The target is a bacterial HicA family toxin from a type II toxin-antitoxin system.

Target sequence: MGDEYLLARMMRSKAGWGQADLERLYLSFGFDKREGGKHSVYVHPADPRQLRATVARHTSLPTGYVQTAIRLIRLLKEIQSESDP

Starting nanobody (VHH), numbered sequentially along the chain: EVQLLESGGGEVQPGGSLRLSCAASGFTFSSKSMSWYRQAPGKQREWVSIIGGRGTEEYAESVKGRFTISRDNAKNTLYLQMSSLRAEDTAVYYCARNRVLGRNKANFEVEYYWGQGTLVTVKP

This is the structural model for those sequences.
């Protein structure tokens, strides 16, 4: 479902990614895009308050943005793997 | 039945610290994401922090760097270590388990299990 290849590439190297790369990643994992002034906001419906990130509209981002995306996708996967019927 | 029981609230001076606990029962605690929420008088309940079943943590921006969520799966207990407390942190703090039931965005359902809350008062 999500772009696991892109995720793995970002996990191996966190430098050199831009807002468009993160948008592609977030949208592939089911996040919705919201516009917020000078940056984009990505929110996942599984938990819109806890699964959200703000990304500056730049073609090259500090690695912290990539680290946040990796962490949020891990959290999403943890939430989605809960097994209660 | 799911039961969540918060404790550890009290009065504290600005800059002080408190550790909240939440004893959980009625479900397999170790595999579930757990959250803290808080509600100040006259305000809507707001999310504070979440910890996933495998330990991934996230925090509301207003508490990052000051609050630490943790869990002890052997004791079925969720914790919130609060430090550098401020007057705006005054609220009833709730332990929560949020479970997503829906499969698409238009029919998204979330099942919430709440504790009764524990009051934290940061004196002026």
């Amino acid at each position: 479902m999500g772009d696991e290849y892109l995720l793995a590439r970002m996990m191996r190297s966190k430098a050199g990614w831009g807002q468009a790369d993160l948008e592609r990643l977030y949208l592939s994992f089911g996040f919705d895009k919201r516009e917020g002034g000078k940056h984009s906001v990505y929110v996942h419906p599984a938990d819109p308050r806890q699964l959200r990130a703000t990304v500056a509209r730049h073609t090259s981002l500090p690695t912290g943005y990539v680290q946040t995306a990796i962490r949020l996708i891990r959290l999403l996967k943890e939430i989605q793997s809960e097994s209660d019927p | 039945e799911v039961q969540l029981l918060e404790s550890g609230g009290g009065e504290v001076q600005p800059g002080g610290s408190l550790r909240l606990s939440c004893a959980a029962s009625g479900f397999t605690f170790s595999s579930k994401s757990m959250s803290w929420y808080r509600q100040a008088p006259g305000k809507q309940r707001e999310w504070v922090s979440i910890i996933g079943g495998r330990g991934t943590e996230e925090y509301a921006e207003s508490v990052k760097g000051r609050f630490t969520i943790s869990r002890d799966n052997a004791k079925n207990t969720l914790y919130l270590q609060m430090s550098s407390l401020r007057a705006e942190d005054t609220a009833v703090y709730y332990c929560a388990r949020n479970r997503v039931l829906g499969r698409n965005k238009a029919n998204f359902e979330v099942e919430y299990y709440w504790g009764q809350g524990t009051l934290v008062t940061v004196k002026p």

All structures and binding effects described here come from computation, not from experiment.

## Design 1: S35A and G52Q

Swapping in S35A and G52Q is predicted to weaken binding greatly. In the starting binder, S35 in CDR1 hydrogen-bonds to target Q50, and G52 in CDR2 lies close to target L75 and E78. Alanine cannot make that bond, and glutamine may crowd the target helix. The variant cannot be placed reliably, so either swap could be responsible, and the starting sequence remains the current lead.

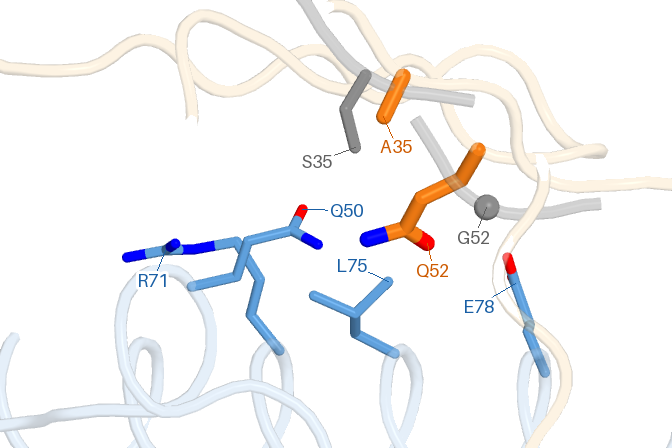
S35A and G52Q, with old side chains in gray, new ones in orange, and target Q50, R71, L75 and E78 in blue. Each close-up shows one of several predicted models, with close polar atoms joined by dashes; a bond that most other predictions lack is treated as absent in the text.

## Design 2: E57I and K105R

With E57I and K105R, predicted binding is about the same. Binder position 57 in CDR2 only grazes target R71 with either side chain, and neither lysine nor arginine at CDR3 position 105 holds a lasting contact. Neither swap is kept.

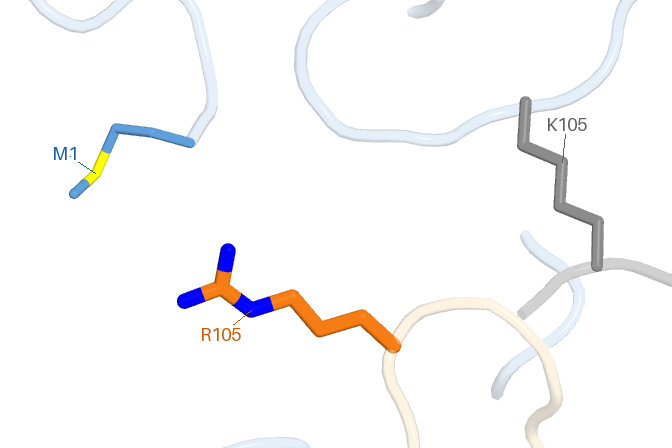
K105R near target M1, with the old binder overlaid on the new pose.

## Design 3: G53N and R54N

The CDR2 pair G53N and R54N makes the nanobody far less likely to bind, by the model. Both original residues hydrogen-bond to target E78 through their backbones, and R54 also rests against it. Asparagines could in principle keep backbone bonds, so a change in loop shape is one possibility, but there is no dependable pose to check. The current lead stays.

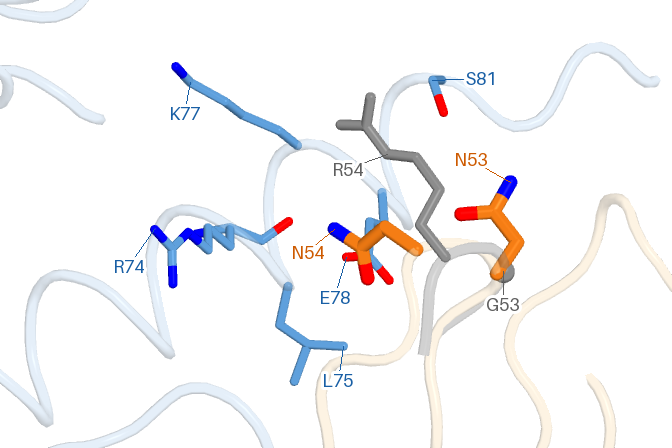
G53N and R54N overlaid on the earlier pose, beside target R74, L75, K77, E78 and S81.

## Design 4: G53N and R54G

Combining G53N with R54G is predicted to strengthen binding, and this becomes the current lead. Binder N53 lies against target E78 and hydrogen-bonds to its backbone and to target S81, while G54 keeps the backbone bond to E78. Elsewhere, binder K32 gains a bond to the backbone of target S83, and binder F108 loses contact with target P45.

This design differs from design 3 only at position 54, so next to N53 the model much prefers glycine to asparagine. Glycine's flexibility may let the turn fit the helix.

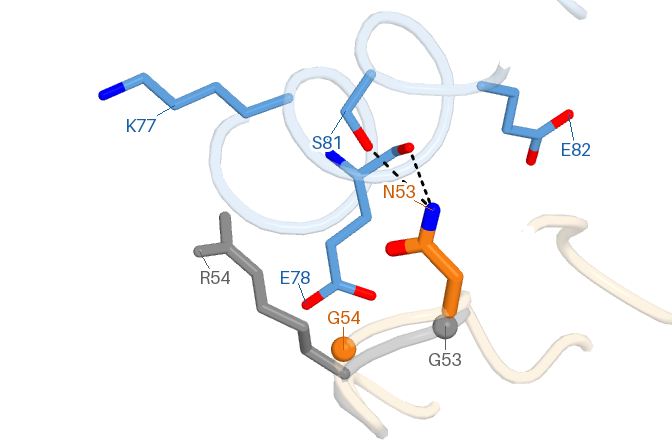
G53N and R54G with target K77, E78, S81 and E82.

## Design 5: G54N and Y112Q

G54N plus Y112Q is predicted to destabilize the complex severely, and both are dropped. In the current lead, Y112 in CDR3 hydrogen-bonds to target D47, which a shorter glutamine might not reach. G54N also recreates the asparagine pair of design 3 beside target E78, which could be enough to explain the result. No trustworthy pose emerges, and the cost of Y112Q alone is unknown.

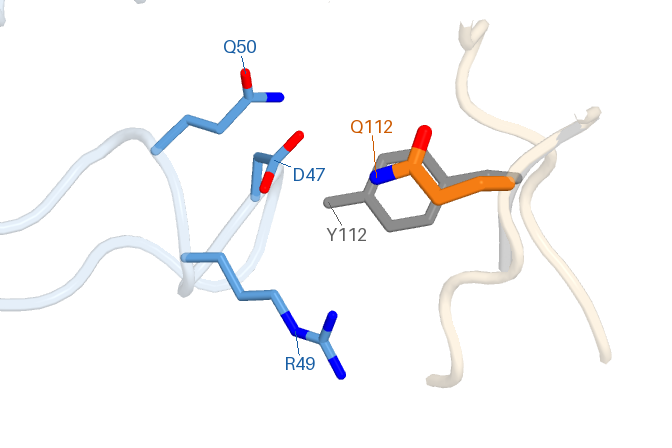
Y112Q overlaid on the earlier pose, with target D47, R49 and Q50.

## Design 6: G52R and G55K

A binder carrying G52R and G55K is much less likely to bind, by the model, so the current lead stands. Both CDR2 glycines brush target E78, and G52 also brushes target L75. Positive charges might seem a good match for the glutamate, but the model finds no convincing placement. There may be too little room for long side chains, or the turn may need these glycines.

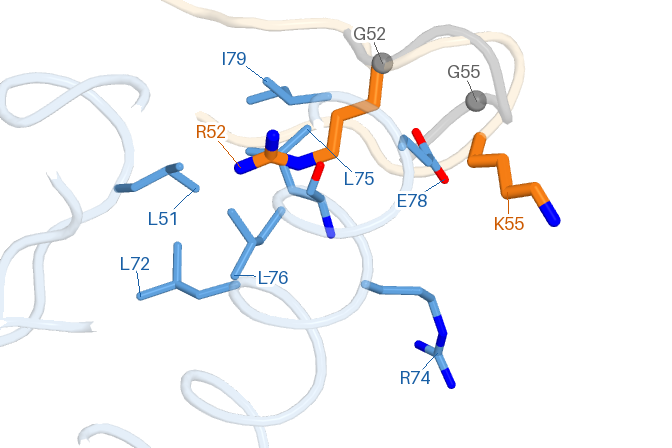
G52R and G55K overlaid on the earlier pose, among target residues including R74, L75, E78 and I79.

## Design 7: S31M and N104S

Together, S31M and N104S are predicted to stabilize the complex, and both join the current lead. In CDR1, S31 skims target E82 and S83, whereas M31 skims only E82. In CDR3, S104 lightly touches target S83, where N104 has no consistent partner.

The firmer gains are elsewhere: binder T56, V100 and F108 settle against target R74, E82 and Q80, respectively. The benefit may therefore be indirect, and it cannot be assigned to either swap.

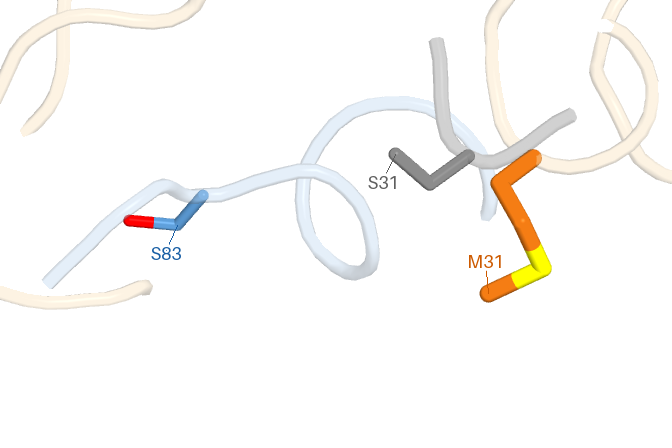
S31M beside target S83.

## Design 8: E57I and N98I

Adding E57I and N98I is predicted to weaken binding, and the pair is set aside. In CDR3, N98 lightly touches target Q50, I79 and E82, while I98 presses against I79. Binder position 57 stays marginal, although its neighbor E58 gains packing with target R71. These added contacts do not explain the loss, and they show that extra hydrophobic contact need not improve a prediction.

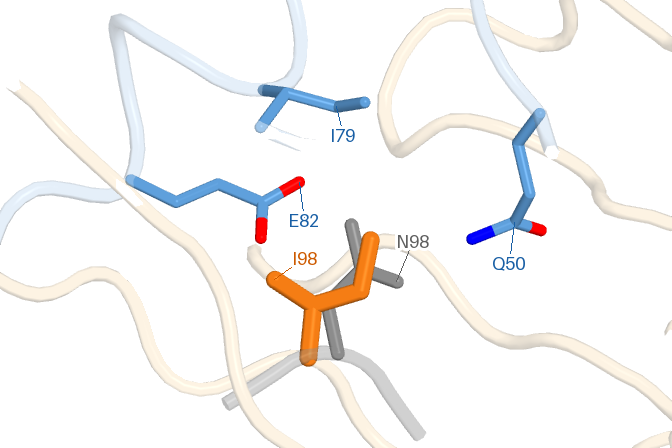
N98I with target Q50, I79 and E82.

## Design 9: G52R and T56I

The swaps G52R and T56I are predicted to weaken binding sharply, leaving the current lead in place. Binder T56 sits against target R71, R74 and L75 and hydrogen-bonds to target E78. Isoleucine lacks the hydroxyl for that bond, and arginine again puts bulk at position 52. The variant has no reliable pose, and since G52R also features in design 6, T56I cannot be judged separately.

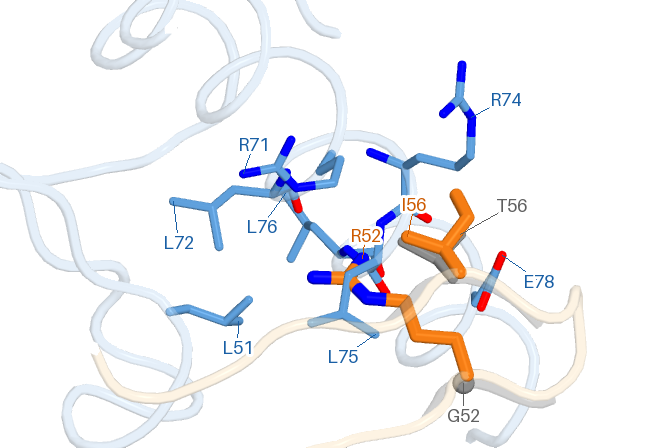
G52R and T56I overlaid on the earlier pose, near target R71, R74, L75 and E78.

## Design 10: G52Q and F108V

By the model, G52Q with F108V leaves the nanobody far less likely to bind, and neither is kept. In the current lead, F108 in CDR3 spans target H44, A46, L76 and Q80, a patch that valine is probably too small to cover. Yet every design that replaces G52, this one included, lacks a credible pose, so the glutamine alone might account for the result.

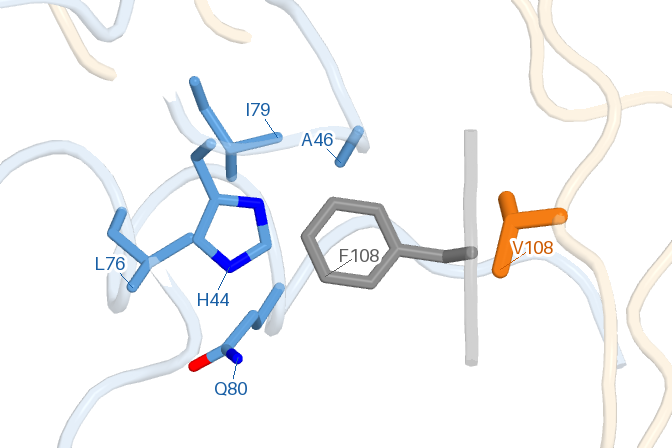
F108V overlaid on the earlier pose, with target H44, A46, L76, I79 and Q80.

## Design 11: E57I and E109R

Pairing E57I with E109R is predicted to strengthen binding, making this the current lead. Before and after, binder position 57 only grazes target R71, and CDR3 position 109 only grazes target A46. Elsewhere, binder N53 gains packing with target E78 and a hydrogen bond to target E82, and binder E58 leans on R71.

Removing negative charge may suit a site bearing target D47, E78, E82 and D84. E57I brings no gain in designs 2 and 8, which hints at position 109, but neither swap is tested alone.

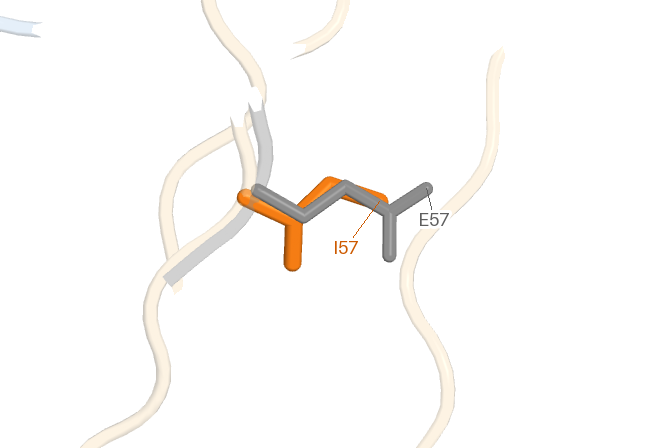
E57I, with no target residue close enough to be drawn.

## Design 12: N53H and V110S

N53H and V110S are jointly predicted to destabilize the complex and are not carried forward. Binder H53 keeps the bonds to target S81 and the E78 backbone, but touches target E82 without hydrogen-bonding to it. In CDR3, V110 pairs backbones with target A46 and rests on target D47, whereas S110 only skims that loop.

Binder V100 also loses its hold on target E82 and D84. New contacts, including a salt bridge from binder R99 to D84, apparently do not compensate.

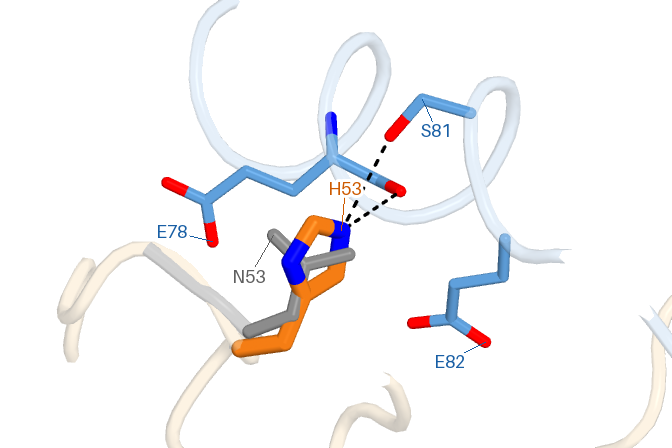
N53H with target E78, S81 and E82.

## Design 13: S33F and N53Y

Introducing S33F and N53Y is predicted to weaken binding drastically, so the current lead holds. Binder S33 hydrogen-bonds to target E82 through both backbone and side chain, and binder N53 bonds to target E78, S81 and E82. Two aromatic rings probably overfill this polar cluster, though the variant's placement is too uncertain to show it.

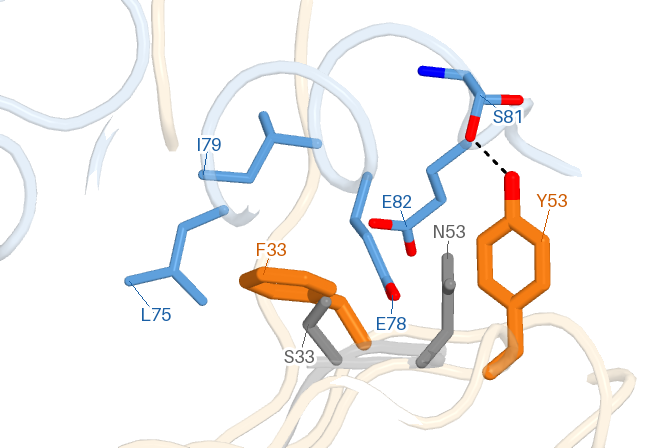
S33F and N53Y with target L75, E78, I79, S81 and E82.

## Design 14: N53S and R99S

After N53S and R99S, the nanobody is about as likely to bind, by the model, and the current lead is unchanged. Binder S53 retains only the bond to target E82. In CDR3, S99 hardly reaches target D84, against which R99 rests, and V100 loses its backbone bonds to D84. The thinner contacts do not explain the level outcome, but suggest that some are dispensable.

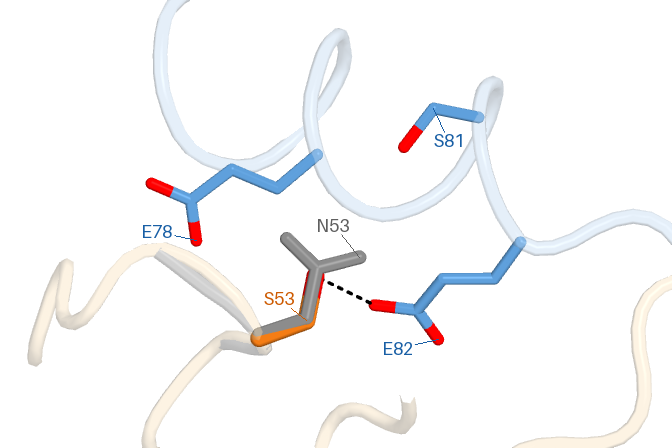
N53S with target E78, S81 and E82.

## Design 15: I57A and R109F

Predicted stability hardly moves with I57A and R109F, and neither is adopted. The two binder positions remain at the fringe of target R71 and A46, respectively. Binder N53 loses its bond to target E82, so that bond seems optional too. Since phenylalanine can stand in at 109 here, the gain in design 11 may owe more to removing glutamates than to their particular replacements.

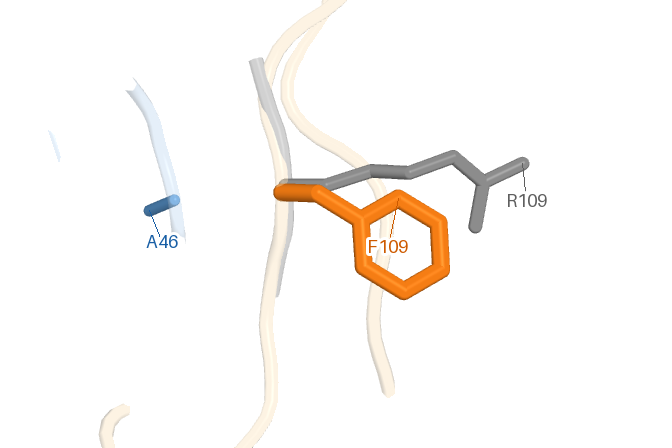
R109F beside target A46.

## Design 16: F108H and R109E

F108H combined with R109E is predicted to destabilize the complex greatly, and both are discarded. Binder H108 lets go of the patch formed by target H44, A46, L76 and Q80, and E109 loses even the light touch on A46. The salt bridge from binder R97 to target D84 disappears too. A more polar ring and a restored negative charge may both contribute.

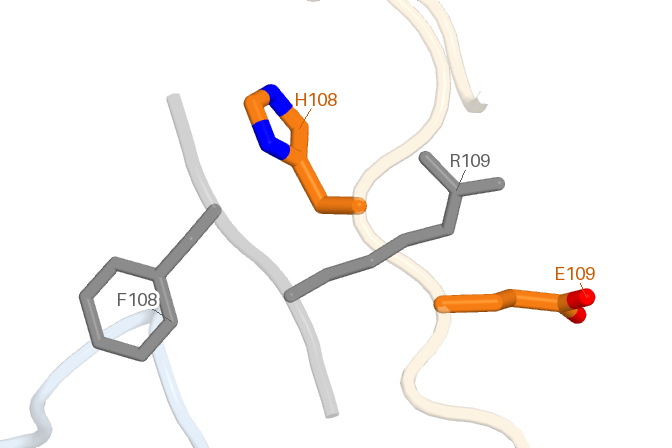
F108H and R109E, with the old binder overlaid on the new pose and no target residue near enough to draw.

## What the predictions favor

The best overall is design 11, which carries S31M, G53N, R54G, E57I, N104S and E109R. By the model, it is far more likely to bind than the starting nanobody, and its interface is predicted with confidence.

Final sequence: EVQLLESGGGEVQPGGSLRLSCAASGFTFSMKSMSWYRQAPGKQREWVSIIGNGGTIEYAESVKGRFTISRDNAKNTLYLQMSSLRAEDTAVYYCARNRVLGRSKANFRVEYYWGQGTLVTVKP

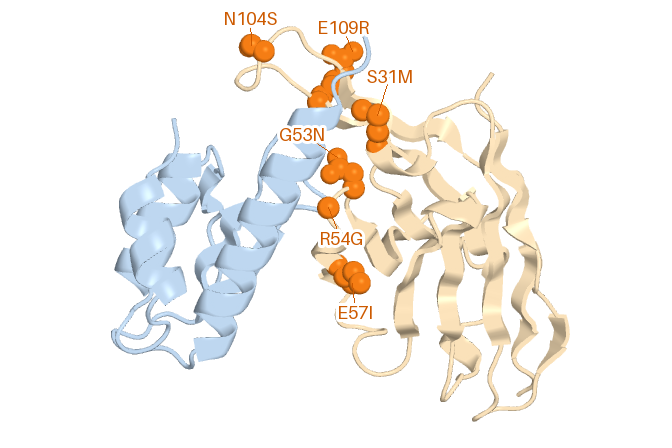
The whole final complex, with the target in pale blue, the binder in pale orange and the side chains that differ from the start as orange spheres.

Along the target helix, the predictions favor compact hydrogen-bonding side chains: binder S33 facing target E82, asparagine or serine at 53, and T56 facing target E78. Glycine is favored at binder positions 52 and 54, and is the cautious choice at 55. Binder I50 covers target L75, and binder E58 forms a salt bridge with target R71.

In the modelled CDR3, F108 supplies a hydrophobic ring between target H44, A46, L76 and Q80. Binder V100 and V110 pair backbones with target D84 and A46, respectively, while binder R97 offers D84 a positive charge. Binder S35, W47 and Y112 all hydrogen-bond to target Q50. Several of these positions are never varied and the rest change only in pairs, so their individual weights are uncertain.

The predictions argue against bulk at binder position 52, aromatic rings at 33 and 53 together, asparagine at 54 beside N53, and probably glutamate at 109 or a smaller or more polar side chain at 108.